User: How does this starting nanobody sit on its target, a phage resistance protein from Lacticaseibacillus?

Target: MPRKSRKMPYKKIIAIYCEGESEKAYFKMLKRKYHAANVHVHSPKLVITSVGLSGMSLLKKAFQKVQRLKSNEQAEEVYVVFDRDSLGPSEIADCRRFAMQHNMSIISQMSILKSGS

Nanobody: EVQLVESGGGLVQPGGSLRLSCAASGRTFSIAANGWFRQAPGKGRELVASIYVRDGGTYYPDSVEGRFTISRDNAKRMVYLQMNSLRAEDTAVYYCAARVPLAEDVYRTYWGQGTQVTVSS

The predicted pose of the binder on its target:
């Protein structure tokens, strides 16, 4: 008698939404370096999407895309990438509130570079 | 590290109430926000409540606004979800989440294993 086996849970997924193709290429490069450095570690799947928007528009669009993910595509972490320092204080505050309310993180391109120092 | 354990799920009739609990352990002083998510069979994971630790500000989507309430008891390291006027469409696995800062505006999310809520006659 055959027994039906249970499928293993899907991999932990980290979603990255960025403005353009240059940011996408940068994260794809980091993805390759991370994989090479951690071949013996169960690493999360990185899903990188360029959207062509920035700031609040990018945040809103990223949230819409997250809401449409299928059950096997659900992201455990959502990162939204844009230049935070190009925004005025009111716009920054709005973006932070929206991101916190919708379980998203903001990464500035300059913050990535500074974390390396 | 933060560990989260949900409890309080079960079977309840339509119109009933249920209170979910989430016990946090580990470096809980680092938690910046808590949330509750749910996932029904075949559907994506939906945020149903969040609360900021700093100012107690809350968020609810329209689907649960006025029926669900998130709260914290910091002394007990507990987060709660009070669910009232339950409907069949509220049937799902409910997950507790905690967000811990890694850097400015960047967080790591810790998840519990979930607790089943079934709303059925």
């Amino acid at each position: 008698m055959p027994r039906k086996s249970r499928k293993m849970p899907y991999k932990k997924i980290i979603a990255i939404y960025c403005e353009g193709e240059s940011e996408k290429a940068y994260f794809k490069m980091l993805k390759r370096k991370y994989h090479a450095a951690n071949v013996h570690v169960h690493s999360p799947k990185l899903v990188i999407t360029s959207v062509g928007l920035s700031g609040m528009s990018l945040l809103k669009k990223a949230f819409q895309k997250v809401q449409r993910l299928k059950s096997n595509e659900q992201a455990e972490e959502v990162y939204v990438v844009f230049d935070r320092d190009s925004l005025g204080p009111s716009e920054i505050a709005d973006c932070r509130r929206f991101a916190m309310q919708h379980n998203m993180s903001i990464i500035s391109q300059m913050s990535i570079l500074k974390s390396g120092s | 590290e933060v560990q989260l354990v949900e409890s309080g799920g079960g079977l309840v009739q339509p119109g009933g109430s249920l209170r979910l609990s989430c016990a946090a352990s580990g470096r809980t002083f680092s938690i910046a926000a808590n949330g509750w998510f749910r996932q029904a069979p075949g559907k994506g994971r939906e945020l149903v409540a969040s609360i900021y630790v700093r100012d107690g500000g809350t968020y609810y989507p329209d689907s649960v606004e006025g029926r669900f309430t998130i709260s914290r008891d910091n002394a007990k390291r507990m987060v709660y979800l009070q669910m009232n006027s339950l409907r069949a469409e509220d049937t799902a696995v409910y997950y507790c989440a905690a967000r811990v800062p890694l850097a400015e505006d960047v967080y790591r999310t810790y998840w519990g294993q979930g607790t089943q809520v079934t709303v059925s006659s």

Model: Every structure and binding outcome here is computed, not measured. Numbering runs sequentially along each chain, without an antibody scheme.

The nanobody's A33, Y52 and Y107 rest against the target's M100, and its Y59 against Q101. In CDR3, R99 hydrogen-bonds to target N103, M104 and S105, while E104 and D105 form salt bridges with target R84 and R96. Framework residues reach target Q74, E76 and N103. This design is the reference until a mutant is predicted to beat it.

User: True or false: the T109P mutant would outperform the reference.

Model: False, it is predicted to underperform badly. T109 in CDR3 hydrogen-bonds to target E77 through both backbone and side chain. Proline has neither an amide hydrogen nor a hydroxyl, which may be why the mutant finds no reliable placement.

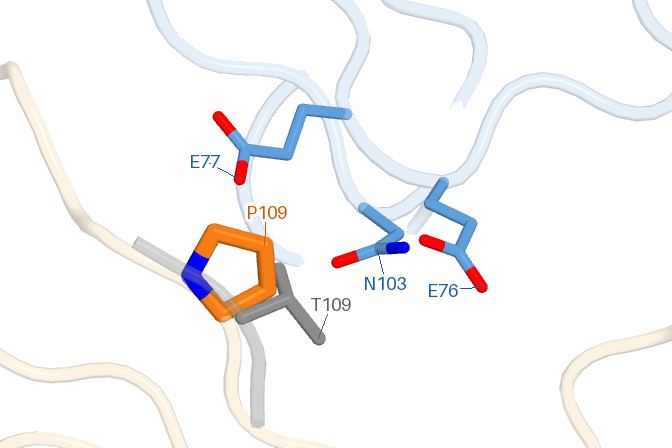
T109P near target E76, E77 and N103, with the old side chain gray, the new one orange and target residues blue. Here and below, any dashes link polar atoms that lie close in one sampled model; only those that persist from model to model count as bonds in the text.

User: Is Y59L likely to strengthen binding?

Model: No, it is predicted to weaken it. Y59 in CDR2 lies against target Q101, and with leucine the docking becomes uncertain. A flat ring may cover that surface better than a branched chain.

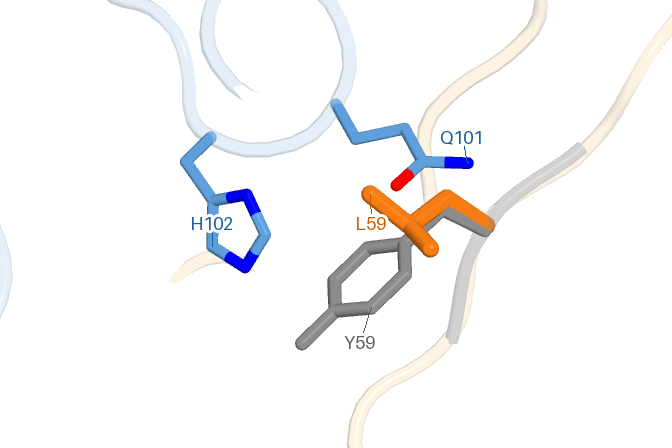
Y59L, overlaid on the reference pose, near target Q101 and H102.

User: Does the R99N mutant lose affinity?

Model: Yes, predicted affinity falls. Asparagine is probably too short to reach arginine's partners around target N103. The nanobody docks differently, with N99 touching target M8 and hydrogen-bonding to the backbone of P9.

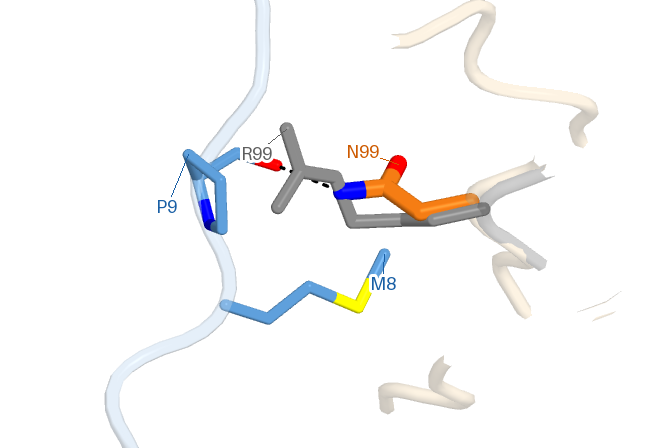
R99N near target M8 and P9, with the old binder overlaid on the new pose.

User: True or false: R108Y would beat the reference.

Model: False, it is predicted to fall far short. R108 in CDR3 sits near target K12, another positive charge. Tyrosine would remove that repulsion, yet no dependable complex emerges, so the contacts leave this unexplained.

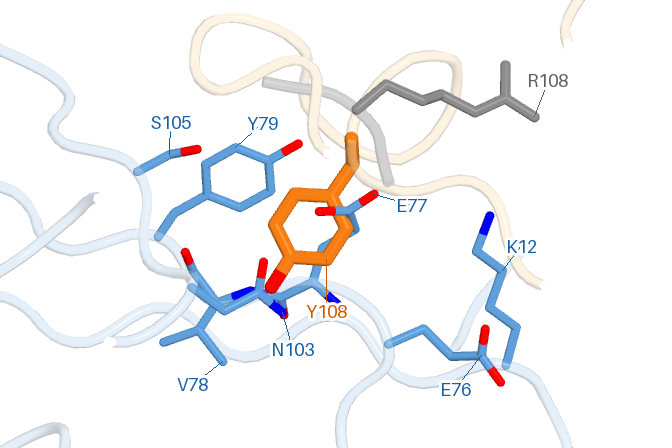
R108Y, overlaid on the reference pose, near target K12, E77 and Y79.

User: Are S50G and D105N together likely to strengthen binding?

Model: No, they are predicted to weaken it greatly, leaving the docking unresolved. S50 in CDR2 only grazes target Q101, while D105 pairs with target R84 and R96 and lies along I106. Asparagine removes the charge and glycine may loosen CDR2, but their effects cannot be separated.

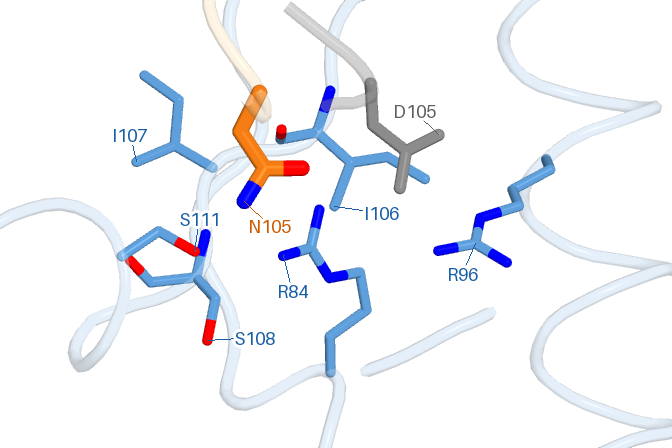
D105N, overlaid on the reference pose, near target R84, R96 and I106.

User: Does the Y52K mutant lose affinity?

Model: Yes, predicted affinity drops sharply, and the placement is unreliable. Y52 in CDR2 covers target M100. A positive charge plausibly suits neither that greasy side chain nor the target's nearby R97.

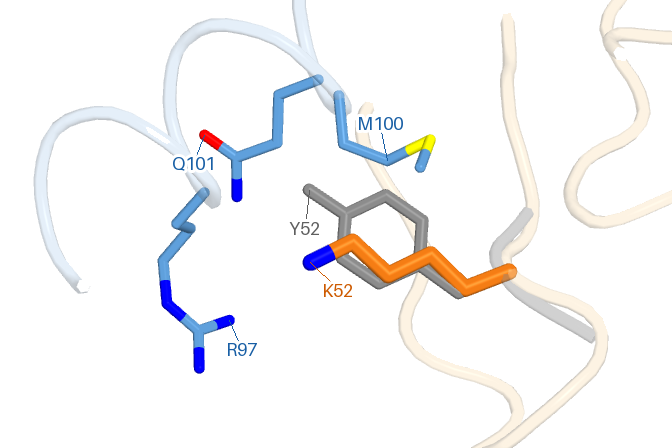
Y52K, overlaid on the reference pose, near target R97, M100 and Q101.

User: True or false: Y59R would outperform the reference.

Model: False, it is predicted to do much worse. The ring against target Q101 gives way to a flexible, charged chain, and no convincing arrangement results. As with leucine, losing the aromatic surface may be the cost.

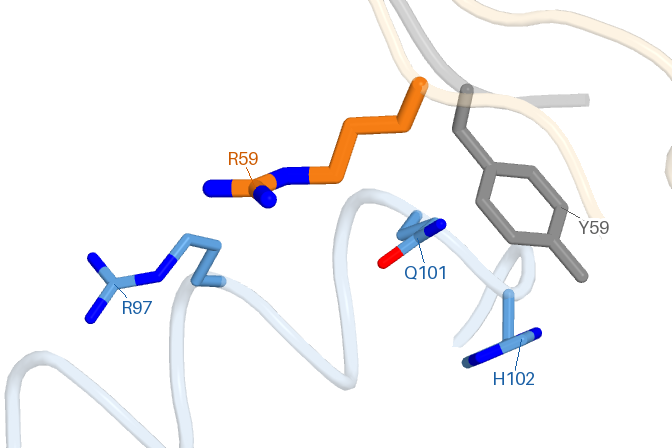
Y59R near target R97, Q101 and H102.

User: Is R99I with R108K likely to strengthen binding?

Model: No, much weaker binding is predicted, with no trustworthy docking. Isoleucine cannot make R99's side-chain hydrogen bonds around target N103, and lysine keeps the positive charge beside target K12. Either swap could contribute.

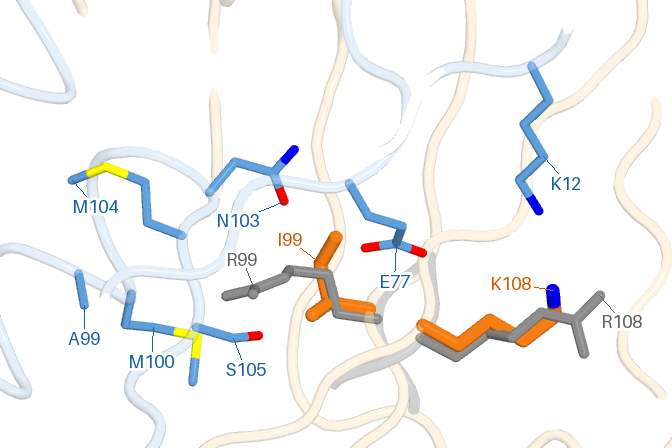
R99I and R108K, overlaid on the reference pose, near target K12, N103 and S105.

User: Does the mutant with R99L and D105L lose affinity?

Model: Yes, the predicted loss is large and the pose uncertain. The leucines give up both R99's hydrogen bonds and D105's salt bridges to target R84 and R96. Stripping so much polar chemistry from CDR3 may be too much.

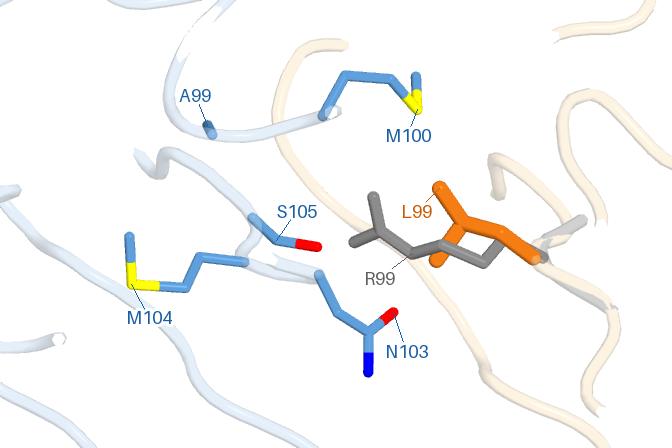
R99L, overlaid on the reference pose, near target M100, N103 and M104.

User: True or false: R99S would beat the reference.

Model: False, it is predicted to be far weaker and has no settled placement. Serine can hydrogen-bond, but lacks arginine's reach across target N103 and M104. Together with asparagine, it suggests that polarity alone is insufficient here.

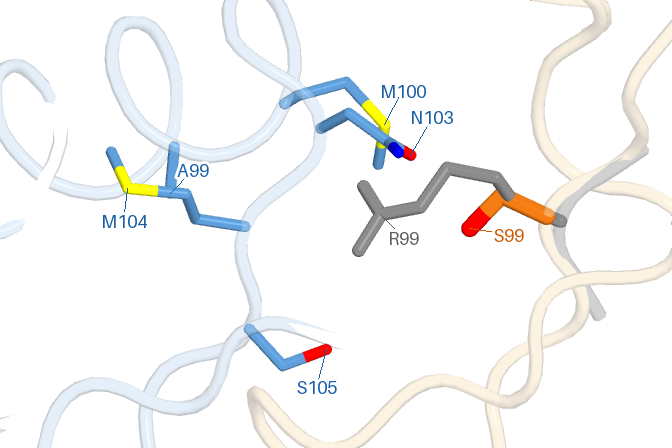
R99S, overlaid on the reference pose, near target N103, M104 and S105.

User: Is T109V likely to strengthen binding?

Model: No, it is predicted to weaken it severely. Valine keeps threonine's shape and backbone amide but lacks the hydroxyl that bonds to target E77. The docking again becomes doubtful, suggesting that the hydroxyl matters.

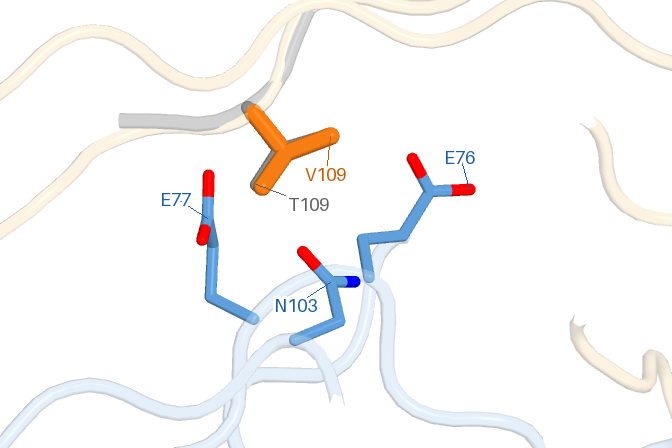
T109V, overlaid on the reference pose, near target E76, E77 and N103.

User: Does the D105S mutant lose affinity?

Model: No, it gains predicted affinity and becomes the reference. Aspartate's salt bridges to target R84 and R96 give way to a serine hydrogen bond with R96. The nanobody's T109 lets go of target E77, but its Y52 now touches R97, and the backbones of framework G42 and L47 bond to target S71 and Q67. The smaller side chain may let the whole nanobody settle more favorably.

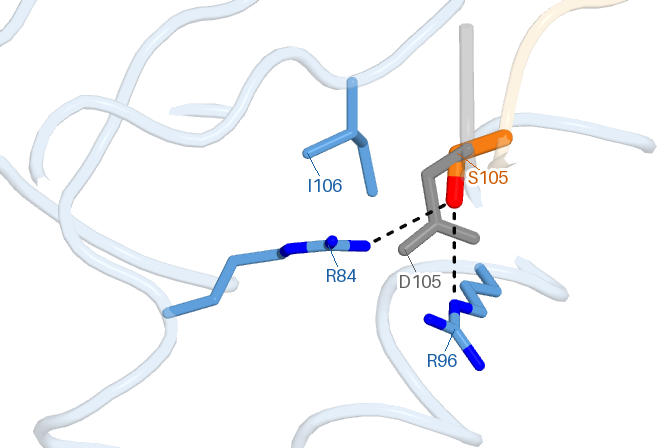
D105S near target R84, R96 and I106.

User: True or false: D55E with Y59F would outperform this reference.

Model: False, it is predicted to underperform by a wide margin, with no credible pose. In the reference, CDR2's D55 forms a salt bridge with target R97, and Y59 lies against target F63 and H102. Lengthening the acid or removing tyrosine's hydroxyl could each be responsible.

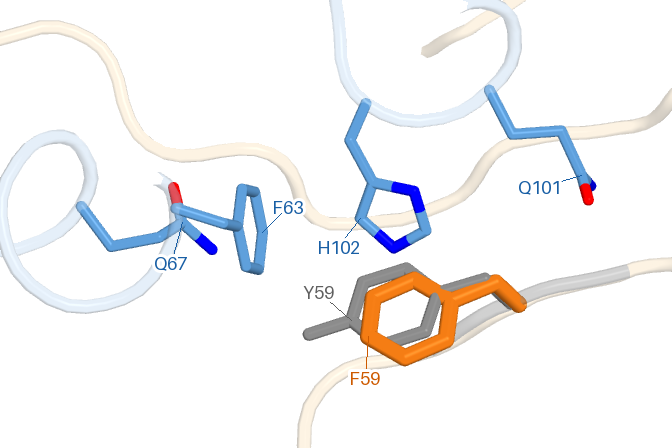
Y59F, overlaid on the reference pose, near target F63, Q67 and H102.

User: Is Y52I likely to strengthen binding?

Model: Yes, stronger binding is predicted, so Y52I joins D105S in the reference. Isoleucine touches the same target residues as tyrosine: R97, M100 and Q101. Nanobody V106 gains contact with target S105 as Y107 loses its packing there, while A32 leaves M100 and G57 loses its bond to Q101. A compact hydrophobic side chain may fit this helix more snugly.

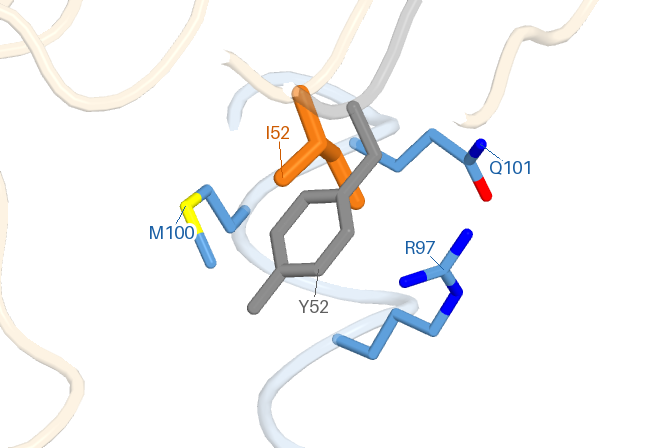
Y52I near target R97, M100 and Q101.

User: Does the I52F mutant lose affinity?

Model: Yes, predicted affinity falls steeply. Phenylalanine still touches target R97, M100 and Q101, and nanobody A32 and T109 even gain contact with M100 and N103. The contacts do not explain the loss, though both rings trailing isoleucine suggests that shape matters.

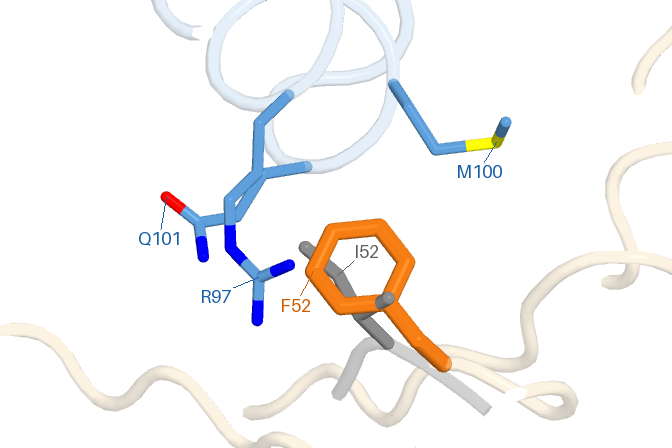
I52F near target R97, M100 and Q101.

User: True or false: Y107W with T109D would beat the reference.

Model: False, it is predicted to be much worse and cannot be placed reliably. In the reference, Y107 rests on target M100 with its backbone bonded to target S105, and T109 hydrogen-bonds to target N103. The larger ring or the new negative charge could disturb this patch.

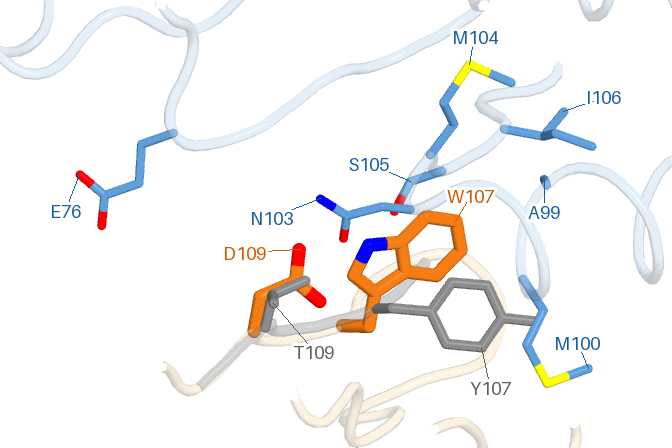
Y107W and T109D, overlaid on the reference pose, near target E76, M100 and N103.

User: Is R99Y with Y107V likely to strengthen binding?

Model: No, the prediction is about neutral, so neither swap is kept. Y99 loses arginine's hydrogen bonds but still lies against target M100 and N103. V107 preserves the M100 contact and the backbone bond to target S105, while nanobody A32 replaces I52 against M100. In this pairing, a large ring can apparently stand in for arginine.

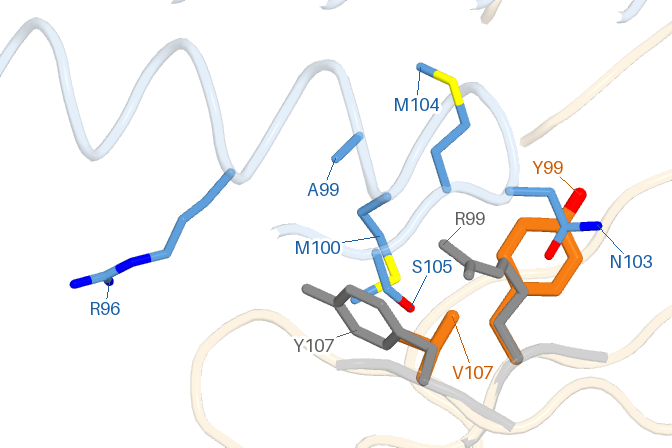
R99Y and Y107V near target M100, N103 and S105.

User: Does the mutant with R99Q and S105D lose affinity?

Model: Yes, a heavy loss is predicted, with the docking in doubt. Glutamine shortens the side chain that spans target M100, N103 and M104. Aspartate undoes the favorable serine swap beside target R96 and I106, so both may contribute.

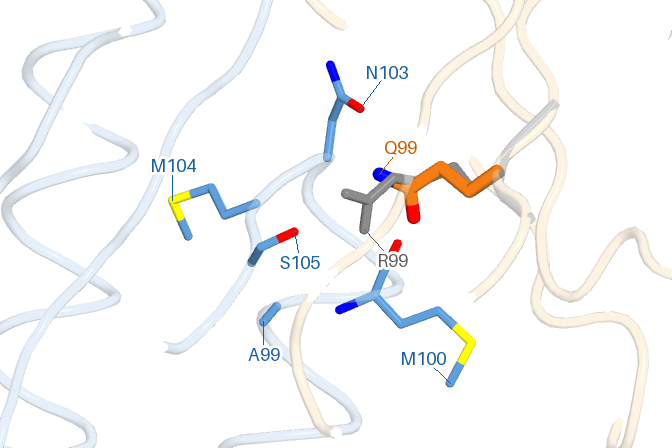
R99Q, overlaid on the reference pose, near target M100, N103 and M104.

User: True or false: V106H with Y107W would outperform the reference.

Model: True, it is predicted to outperform it, and both swaps are kept. Where V106 touches only target S105, histidine also meets target Y79 and hydrogen-bonds to it. W107 keeps the backbone bond to target S105 and spreads beyond M100 onto R96, A99 and S105, although nanobody A33 loses M100. The wider coverage plausibly helps, but neither swap can be credited alone. Tryptophan's acceptance here casts suspicion on T109D in the earlier pair.

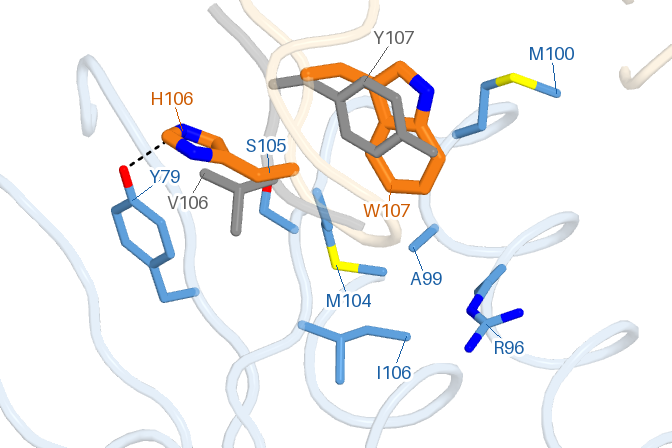
V106H and Y107W near target Y79, R96, M100 and S105.

User: Which design is best overall?

Model: The one carrying Y52I, D105S, V106H and Y107W. Its modelled interface is confident, and it is predicted to bind far better than the starting nanobody.

Final design: EVQLVESGGGLVQPGGSLRLSCAASGRTFSIAANGWFRQAPGKGRELVASIIVRDGGTYYPDSVEGRFTISRDNAKRMVYLQMNSLRAEDTAVYYCAARVPLAESHWRTYWGQGTQVTVSS

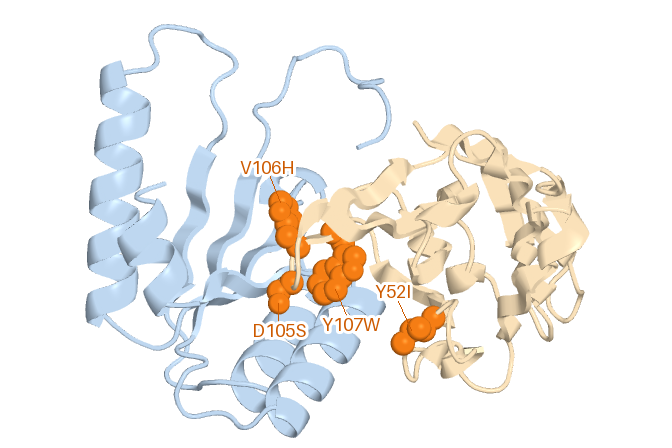
The final complex, with the target pale blue, the nanobody pale orange and side chains that differ from the start as orange spheres.

User: What does this target want from a binder?

Model: The predictions favor covering the target's helix from R96 to H102 and the stretch through I106. In CDR2, they favor compact, hydrophobic isoleucine at 52 against target M100, over a ring or a positive charge. They also support keeping Y59 against target F63, Q101 and H102, with D55 paired to target R97.

In CDR3, position 99 seems to need a large side chain across target M100 and N103: arginine, or tyrosine alongside V107. Next to target R96, E104 supplies the salt bridge, while small, polar serine is preferred to aspartate at 105. H106 and W107 together cover target Y79 and the patch around M100, and T109 offers a hydroxyl to target N103. Framework G42, G44, R45 and L47 add backbone bonds to the target between Q67 and Q74.

The predictions discourage short side chains at 99, leucine or arginine at 59, tyrosine at 108 and losing the hydroxyl at 109. They also caution against assuming that an extra salt bridge or contact will raise predicted affinity.